Designing a nanobody against the FAD assembly factor SdhE

The surface covered by the binder was mostly helical, formed by a stretch in the first half of the target chain together with the C-terminal helix and its end. It combined small glycines and alanines with aromatic rings and a few polar side chains. The target was the FAD assembly factor SdhE from Methylococcaceae, and the binder was a nanobody of 119 residues, numbered here sequentially and not by an antibody scheme.

Target sequence: MSKTDKQLRWRCRRGSREMELMLMGYLEHGYQHAPAAVQTAFRRLLELPEDQLQRCLLGQQSGIDAELAALVQQIRTAFSAGA

Starting nanobody: QVQLQESGGGLVQAGGSLRLSCAASGSIFVIPRMGWYRQAPGKLRELVAAINMFRRTKYADSVKGRFTISRDNAKNTVYLQMNSLKAEDTAVYYCNANLGIDLSTVDYWGQGTQVTVSS

A model of the two together, with the target as the first chain:
């Protein structure tokens, strides 16, 4: 695991267990296989204010651009798909 | 647009095994959820197994312990290992992919592959 990957794992930590599982799950299973543009979007997602990130992942999406919205939709779909 | 290509179906004796594969193309994302459904003549299509990108799985009660779903996220490919096959497993098996795109497009489906289990 690269130095950057270790930093990203640390940045996935959150006060909400559910949010942490969603972010760390994507980092572990999706991020390394994603194109560079999507990887950049994930890093941007991690920099959102905590309340905005919570609304995006656990509530209604708001105040984010189309690239972040698409990524959030993928993460939510993967996490909530009941498997 | 996502395209799904299934393989591995065929005729097998009861108690035998088959391995189904389904490769998805046309998505730049790791597909959030992939799975297998089946439909026997005169019956409704039913879920057999599903797997999300985090590799968590769900199985129909009728196949638990006999079937194993797995995936390769790098290839956007899902597999179904089918062991201890029974006559009631005879059906057309369909691959499914759900990308989590908006209300206008929910799921993609393969063309189906026939699995026939002889007694």
């Amino acid at each position: 695991m690269s130095k950057t990957d270790k930093q990203l794992r640390w940045r996935c930590r959150r006060g909400s267990r559910e949010m942490e599982l969603m972010l760390m799950g994507y980092l572990e299973h999706g991020y390394q296989h994603a194109p560079a543009a999507v990887q950049t979007a994930f890093r941007r997602l991690l920099e959102l204010p905590e309340d905005q990130l919570q609304r995006c992942l656990l509530g209604q999406q708001s105040g984010i651009d189309a690239e972040l919205a698409a990524l959030v939709q993928q993460i939510r779909t993967a996490f909530s798909a009941g498997a | 647009q996502v395209q799904l290509q299934e393989s591995g179906g065929g005729l097998v004796q009861a108690g035998g095994s088959l391995r189904l594969s389904c490769a998805a193309s046309g998505s730049i994302f790791v597909i959030p959820r992939m799975g297998w459904y089946r439909q026997a003549p005169g019956k409704l299509r039913e879920l057999v197994a599903a797997i999300n990108m985090f590799r968590r799985t769900k199985y129909a009660d009728s196949v638990k312990g006999r079937f194993t779903i797995s995936r390769d996220n790098a290839k956007n490919t899902v597999y179904l290992q089918m062991n201890s096959l029974k006559a009631e497993d005879t059906a057309v098996y369909y691959c499914n992919a759900n990308l989590g795109i908006d209300l206008s497009t929910v799921d993609y489906w393969g063309q189906g592959t026939q699995v026939t289990v002889s007694s």

All structures and effects described here were predicted by computation, and none was tested in an experiment. Each variant was compared with the reference, meaning the best design up to that point.

At the start, the binder's CDR1 lay across both parts of the surface, with F29 against target V38 and Q74, and P32 against target Q74, T77 and A78. CDR2 covered the area around target Y26, H29 and A78. Framework residues N73 and A74 met target H33, and CDR3 made a backbone hydrogen bond to target Q74.

Following F54L and R56Q, both in CDR2, the complex showed severely impaired binding in the prediction. Binder F54 had rested against target G25, Y26, H29, A78 and F79, whereas R56 only grazed F79 and A83. The variant could not be placed reliably on the target. Losing the ring was the likelier cause, given its broad contact, but this pair could not separate the two changes.

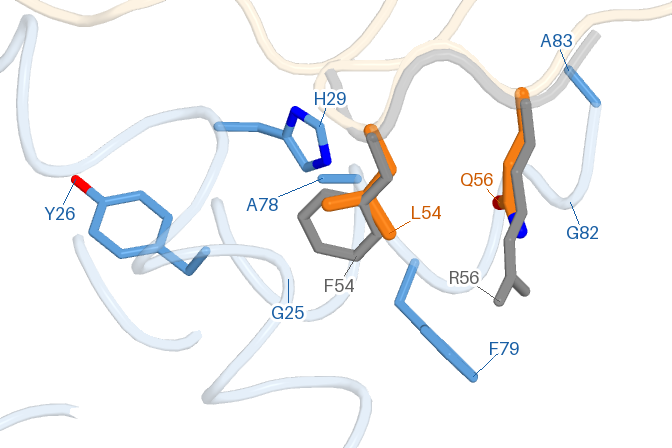
The F54L and R56Q changes near target G25, Y26, H29, A78 and F79, with old side chains in gray, new ones in orange and target residues in blue. Here and below, any dashes link polar atoms that lie close in one sampled model; some don't hold up in repeat predictions, and the text doesn't count them.

As I read the prediction, N52K in CDR2 was a non-event for binding. The asparagine had touched target A78 and hydrogen-bonded to its backbone. The longer lysine reached S80 and the backbone of G82 instead, so one set of polar contacts apparently stood in for another. The reference kept its asparagine.

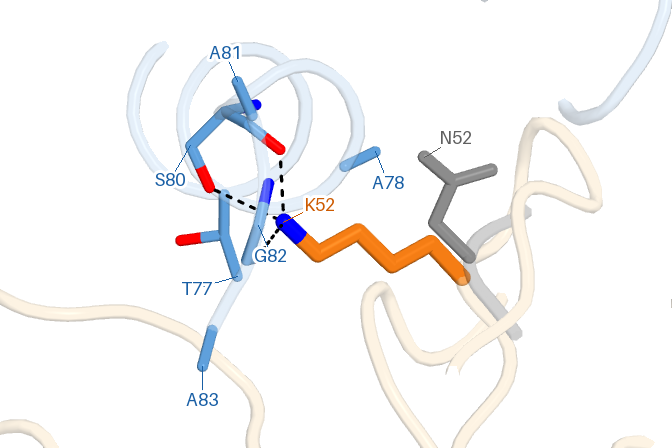
The N52K change beside target A78, S80 and G82.

Checked in silico, R55H in CDR2 looked like a wash. Arginine had hydrogen-bonded to target H29, and histidine lay against that same residue. Either way of meeting H29 seemed acceptable, and the change was not kept.

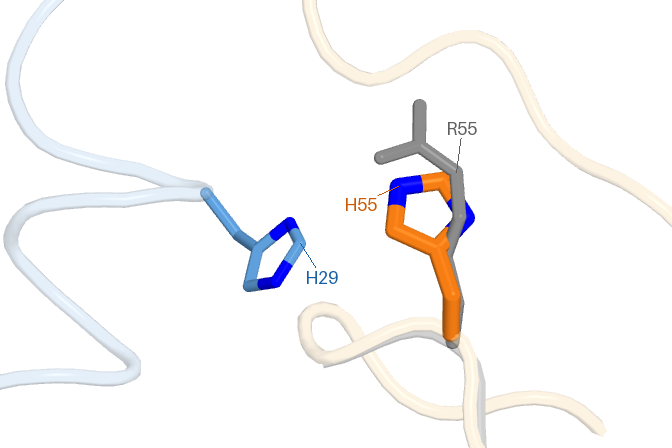
The R55H change beside target H29.

Following A50M at the base of CDR2, predicted binding was essentially unchanged. Alanine had hardly reached target A83, while methionine made proper contact with it. That residue ends the chain and may be too mobile to reward extra packing. The starting design remained the reference.

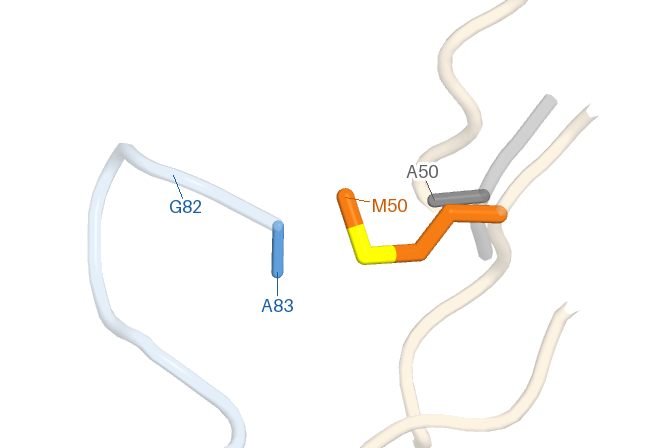
The A50M change near target G82 and A83.

In my reading, N52Q in CDR2 together with L103G in CDR3 was a predicted gain for binding. Glutamine gave up the hydrogen bond to target A78 and only brushed A78, F79 and A81. Binder L103 had had no stable contact, and the glycine came lightly against target Q73. Elsewhere, the backbones of binder G100 and D102 gained hydrogen bonds to target Q74 and Q73, respectively, while binder R55 went from hydrogen bonding to packing with H29. Glycine may have let CDR3 settle against the helix, although neither change was made alone here. Both entered the reference.

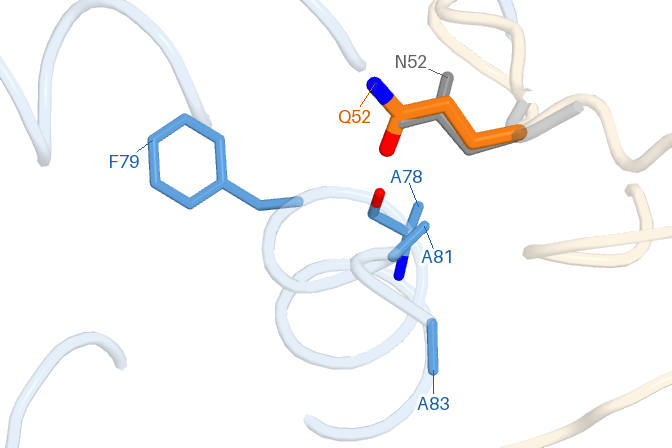
The N52Q change near target A78, F79 and A81.

Checked in silico, F54L on its own looked like a major downgrade. The contacts of the ring with target G25, Y26, H29, A78 and F79 gave way to a model with no dependable binding position. This isolated the importance of binder F54. A glycine leaves a helix face open to a flat ring, and leucine, though also hydrophobic, probably could not cover that patch or meet the aromatic neighbors as well.

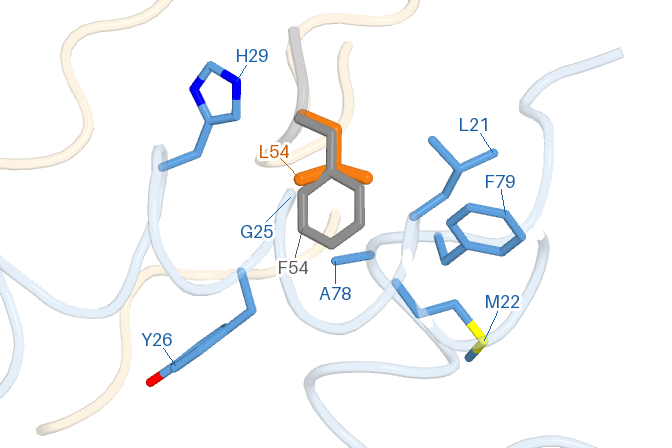
The F54L change among target G25, Y26, H29, A78 and F79.

Following L99I in CDR3, the complex showed improved binding in the model. Leucine had skimmed target Q74 and T77, and isoleucine skimmed only Q74, so the contacts did not explain the gain. Branching close to the backbone may have helped shape the loop. I99 was carried forward.

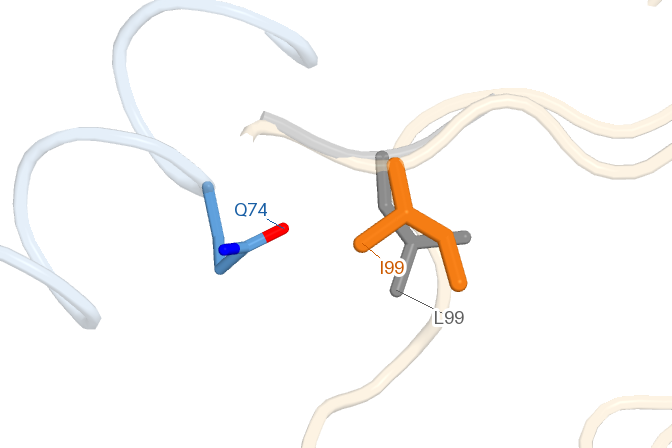
The L99I change beside target Q74.

To my eye, G100Y in CDR3 made no real difference to predicted binding. Tyrosine kept the backbone hydrogen bond to target Q74 and added packing against Q73. However, two hydrogen bonds present in the reference disappeared, from binder Q52 to the backbone of target S80 and from the backbone of binder G103 to target Q73. Gains and losses may have canceled, and glycine stayed.

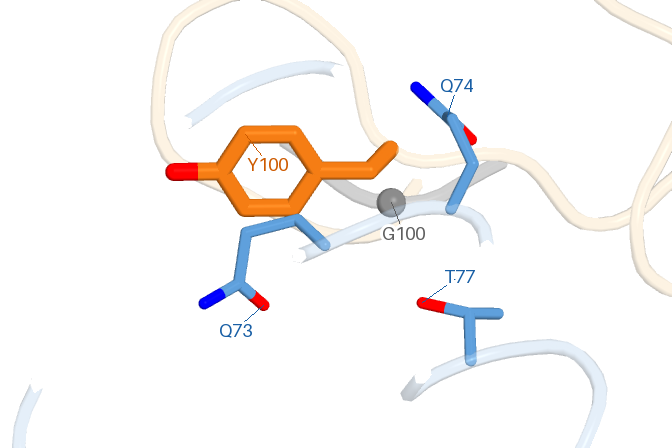
The G100Y change near target Q73, Q74 and T77.

Checked in silico, I99V came out about even. Valine touched target Q74 as lightly as isoleucine had, and binder Q52 picked up a hydrogen bond to the backbone of target A81. Valine shares the branching of isoleucine, which fitted the idea that shape mattered more than size here. The reference retained I99.

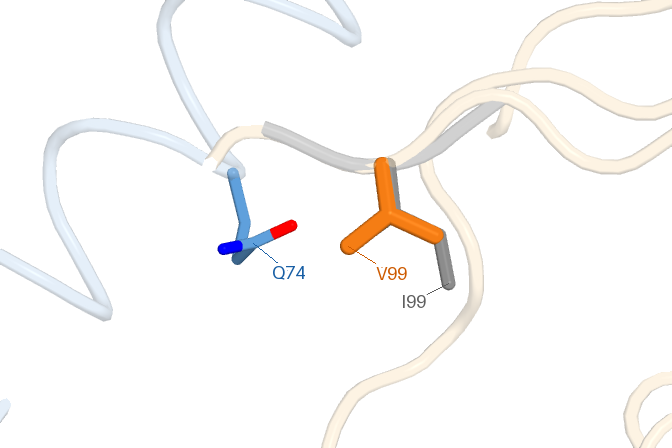
The I99V change beside target Q74.

Following P32D in CDR1 and M53Y in CDR2, predicted binding was greatly impaired. Proline had sat against target Q74, T77 and A78, and methionine against Y26, H29 and A78. No trustworthy arrangement emerged for the variant. Aspartate put a charge in place of a rigid nonpolar ring, and tyrosine put a bulky ring in place of a flexible chain. Either could have disrupted the fit.

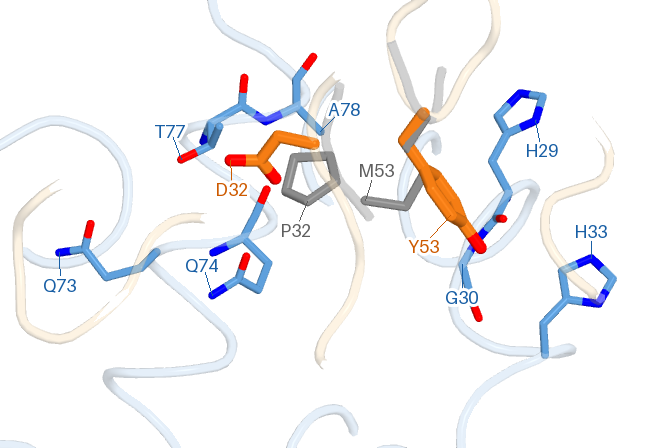
The P32D and M53Y changes, laid onto the earlier design's pose, near target H29, Q74, T77 and A78.

As I read the prediction, G100K was a large loss for binding. Lysine preserved the backbone hydrogen bond to target Q74 and packed against Q73, and binder I99 gained contact with Q74. These contacts did not account for the loss, especially since tyrosine had made similar ones without harm. The positive charge may have been unwelcome, but that was only a guess.

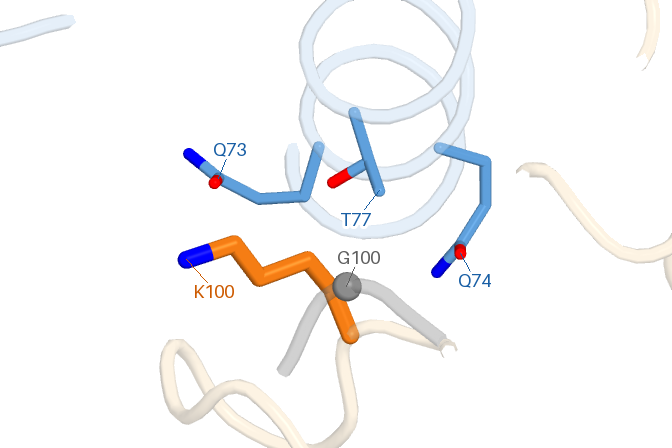
The G100K change near target Q73, Q74 and T77.

Checked in silico, M53E looked like a severe downgrade. Methionine had nestled among target Y26, H29 and A78, while the glutamate variant found no convincing place on the target. The two side chains have similar reach, so the likely problem was the cost of stripping water from a charged group in a largely nonpolar site.

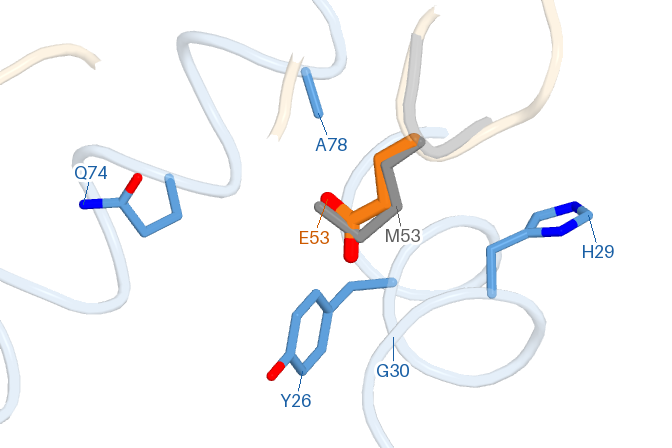
The M53E change, laid onto the earlier design's pose, near target Y26, H29 and A78.

Following F29L in CDR1 and T105V in CDR3, the model indicated much weaker binding. In the reference, binder F29 spanned target V38, A70, L71 and Q74, whereas T105 had only a marginal contact with T77. The variant's position on the target was left uncertain. I suspected that leucine underfilled the hydrophobic patch, but a contribution from T105V could not be excluded.

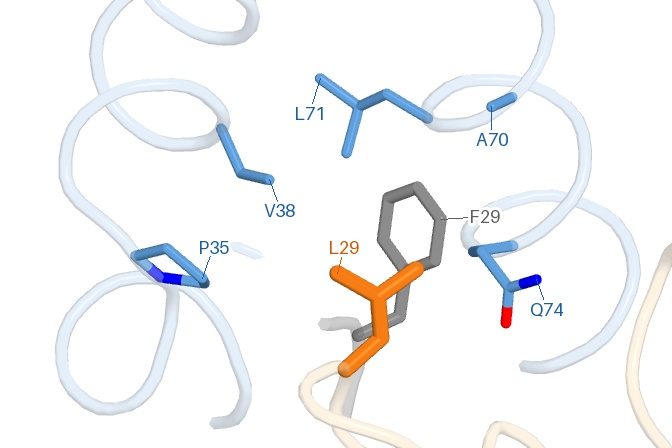
The F29L change among target V38, A70, L71 and Q74.

In my reading, Q52N was a predicted gain for binding. It restored the original residue, exchanging a hydrogen bond to the backbone of target S80 for one to the backbone of A78. Binder R33 gained a hydrogen bond to the backbone of target A83, although binder F54 lost contact with Y26 and G103 lost its bond to Q73. The shorter amide seemed to suit this setting better, which suggested that the earlier paired gain had come from L103G. N52 returned to the reference.

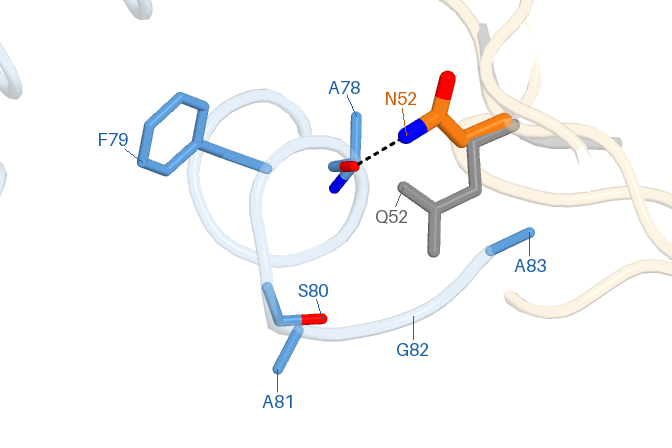
The Q52N change near target A78, S80 and A83.

Checked in silico, M53Q in CDR2 with I101L in CDR3 looked like a steep downgrade. Methionine had contacted target Y26, H29 and A78, while binder I101 scarcely met Q73, and the variant had no reliably modeled complex. A polar group at position 53 was the natural suspect after the glutamate result, though the pairing left this unproven.

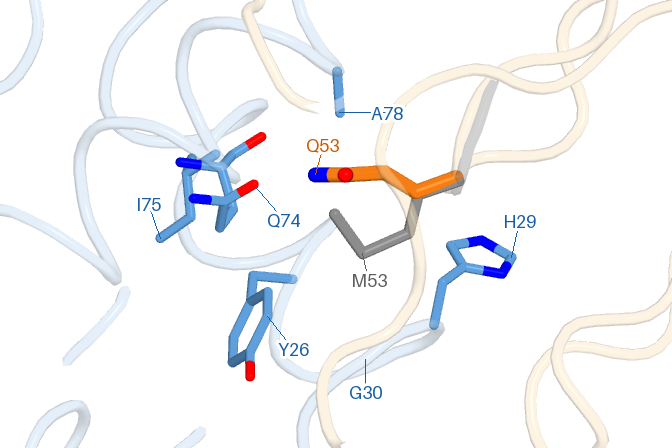
The M53Q change, laid onto the earlier design's pose, near target Y26, H29 and A78.

Following M53L, the complex showed about the same predicted binding. Leucine reproduced the contacts of methionine with target Y26, H29 and A78. The site thus appeared to need a medium-sized nonpolar side chain, with no special demand for sulfur. Methionine stayed in the reference.

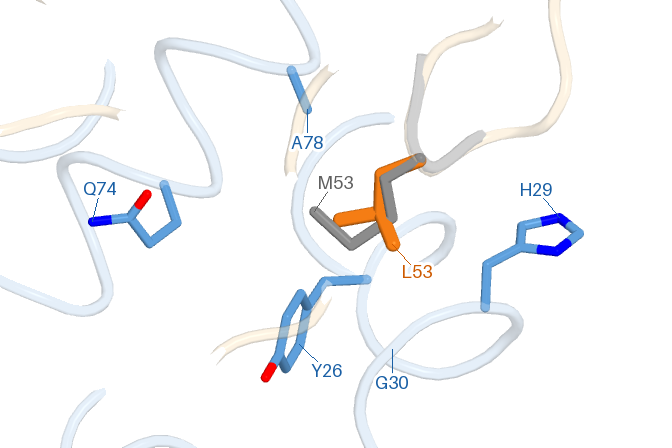
The M53L change among target Y26, H29 and A78.

To my eye, I101V was a non-event for modeled binding. Both side chains made only glancing contact with target Q73, so removing a methyl group presumably cost little. The change was not adopted.

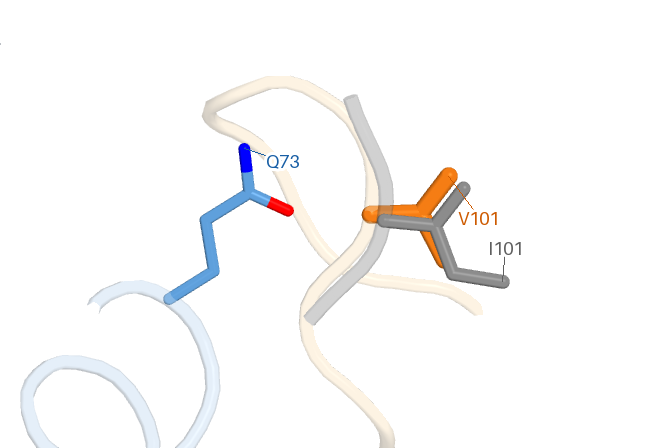
The I101V change beside target Q73.

Checked in silico, R33V in CDR1 looked like an upgrade. Arginine had lain against target A83 and hydrogen-bonded to its backbone, whereas valine packed against A81. Binder N52 also gained packing with target A78, and binder T105 with T77. A compact nonpolar residue may have let the loops sit closer to the helix, outweighing a bond to the chain's end. This variant became the reference.

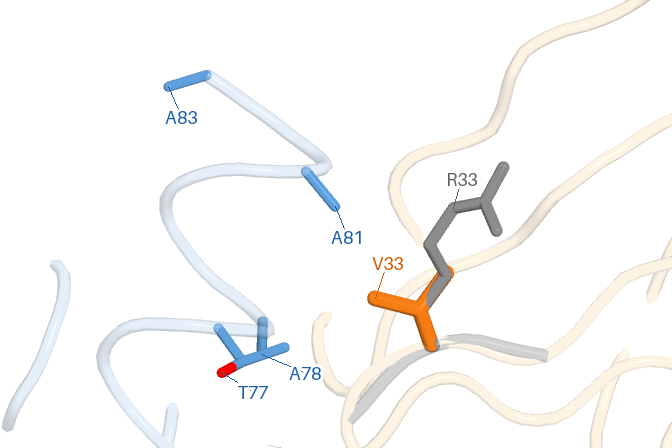
The R33V change near target T77, A78, A81 and A83.

That design was the best overall. It carried R33V, L99I and L103G, had a confidently modeled interface, and was predicted to bind far better than the starting nanobody.

Final nanobody: QVQLQESGGGLVQAGGSLRLSCAASGSIFVIPVMGWYRQAPGKLRELVAAINMFRRTKYADSVKGRFTISRDNAKNTVYLQMNSLKAEDTAVYYCNANIGIDGSTVDYWGQGTQVTVSS

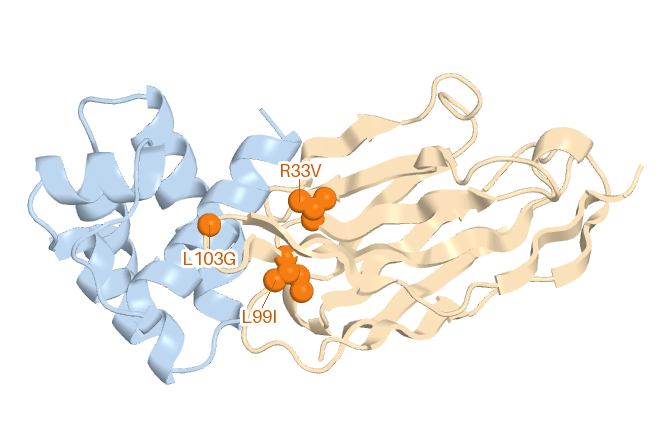
The whole final complex, with the target in pale blue, the binder in pale orange and side chains that differ from the start as orange spheres.

Taken together, the predictions favored a nonpolar core built around CDR2. Binder position 54 needed its aromatic ring over target G25, H29, A78 and F79, and position 53 suited methionine or leucine against Y26, H29 and A78. Binder F29 on the V38 and L71 patch and P32 on the C-terminal helix also appeared worth preserving, although each was changed only as part of a pair.

Around that core, the predictions favored a small hydrophobic residue at binder position 33 and asparagine over glutamine at 52, where lysine was also tolerated. In CDR3 they favored isoleucine or valine at 99 and probably glycine at 103, with the loop backbone bonding to target Q74. Extra bulk at binder positions 50 and 100 brought no predicted benefit. The clearest things to avoid were leucine at 54, lysine at 100, and a negative charge, or probably any polar side chain, at 53.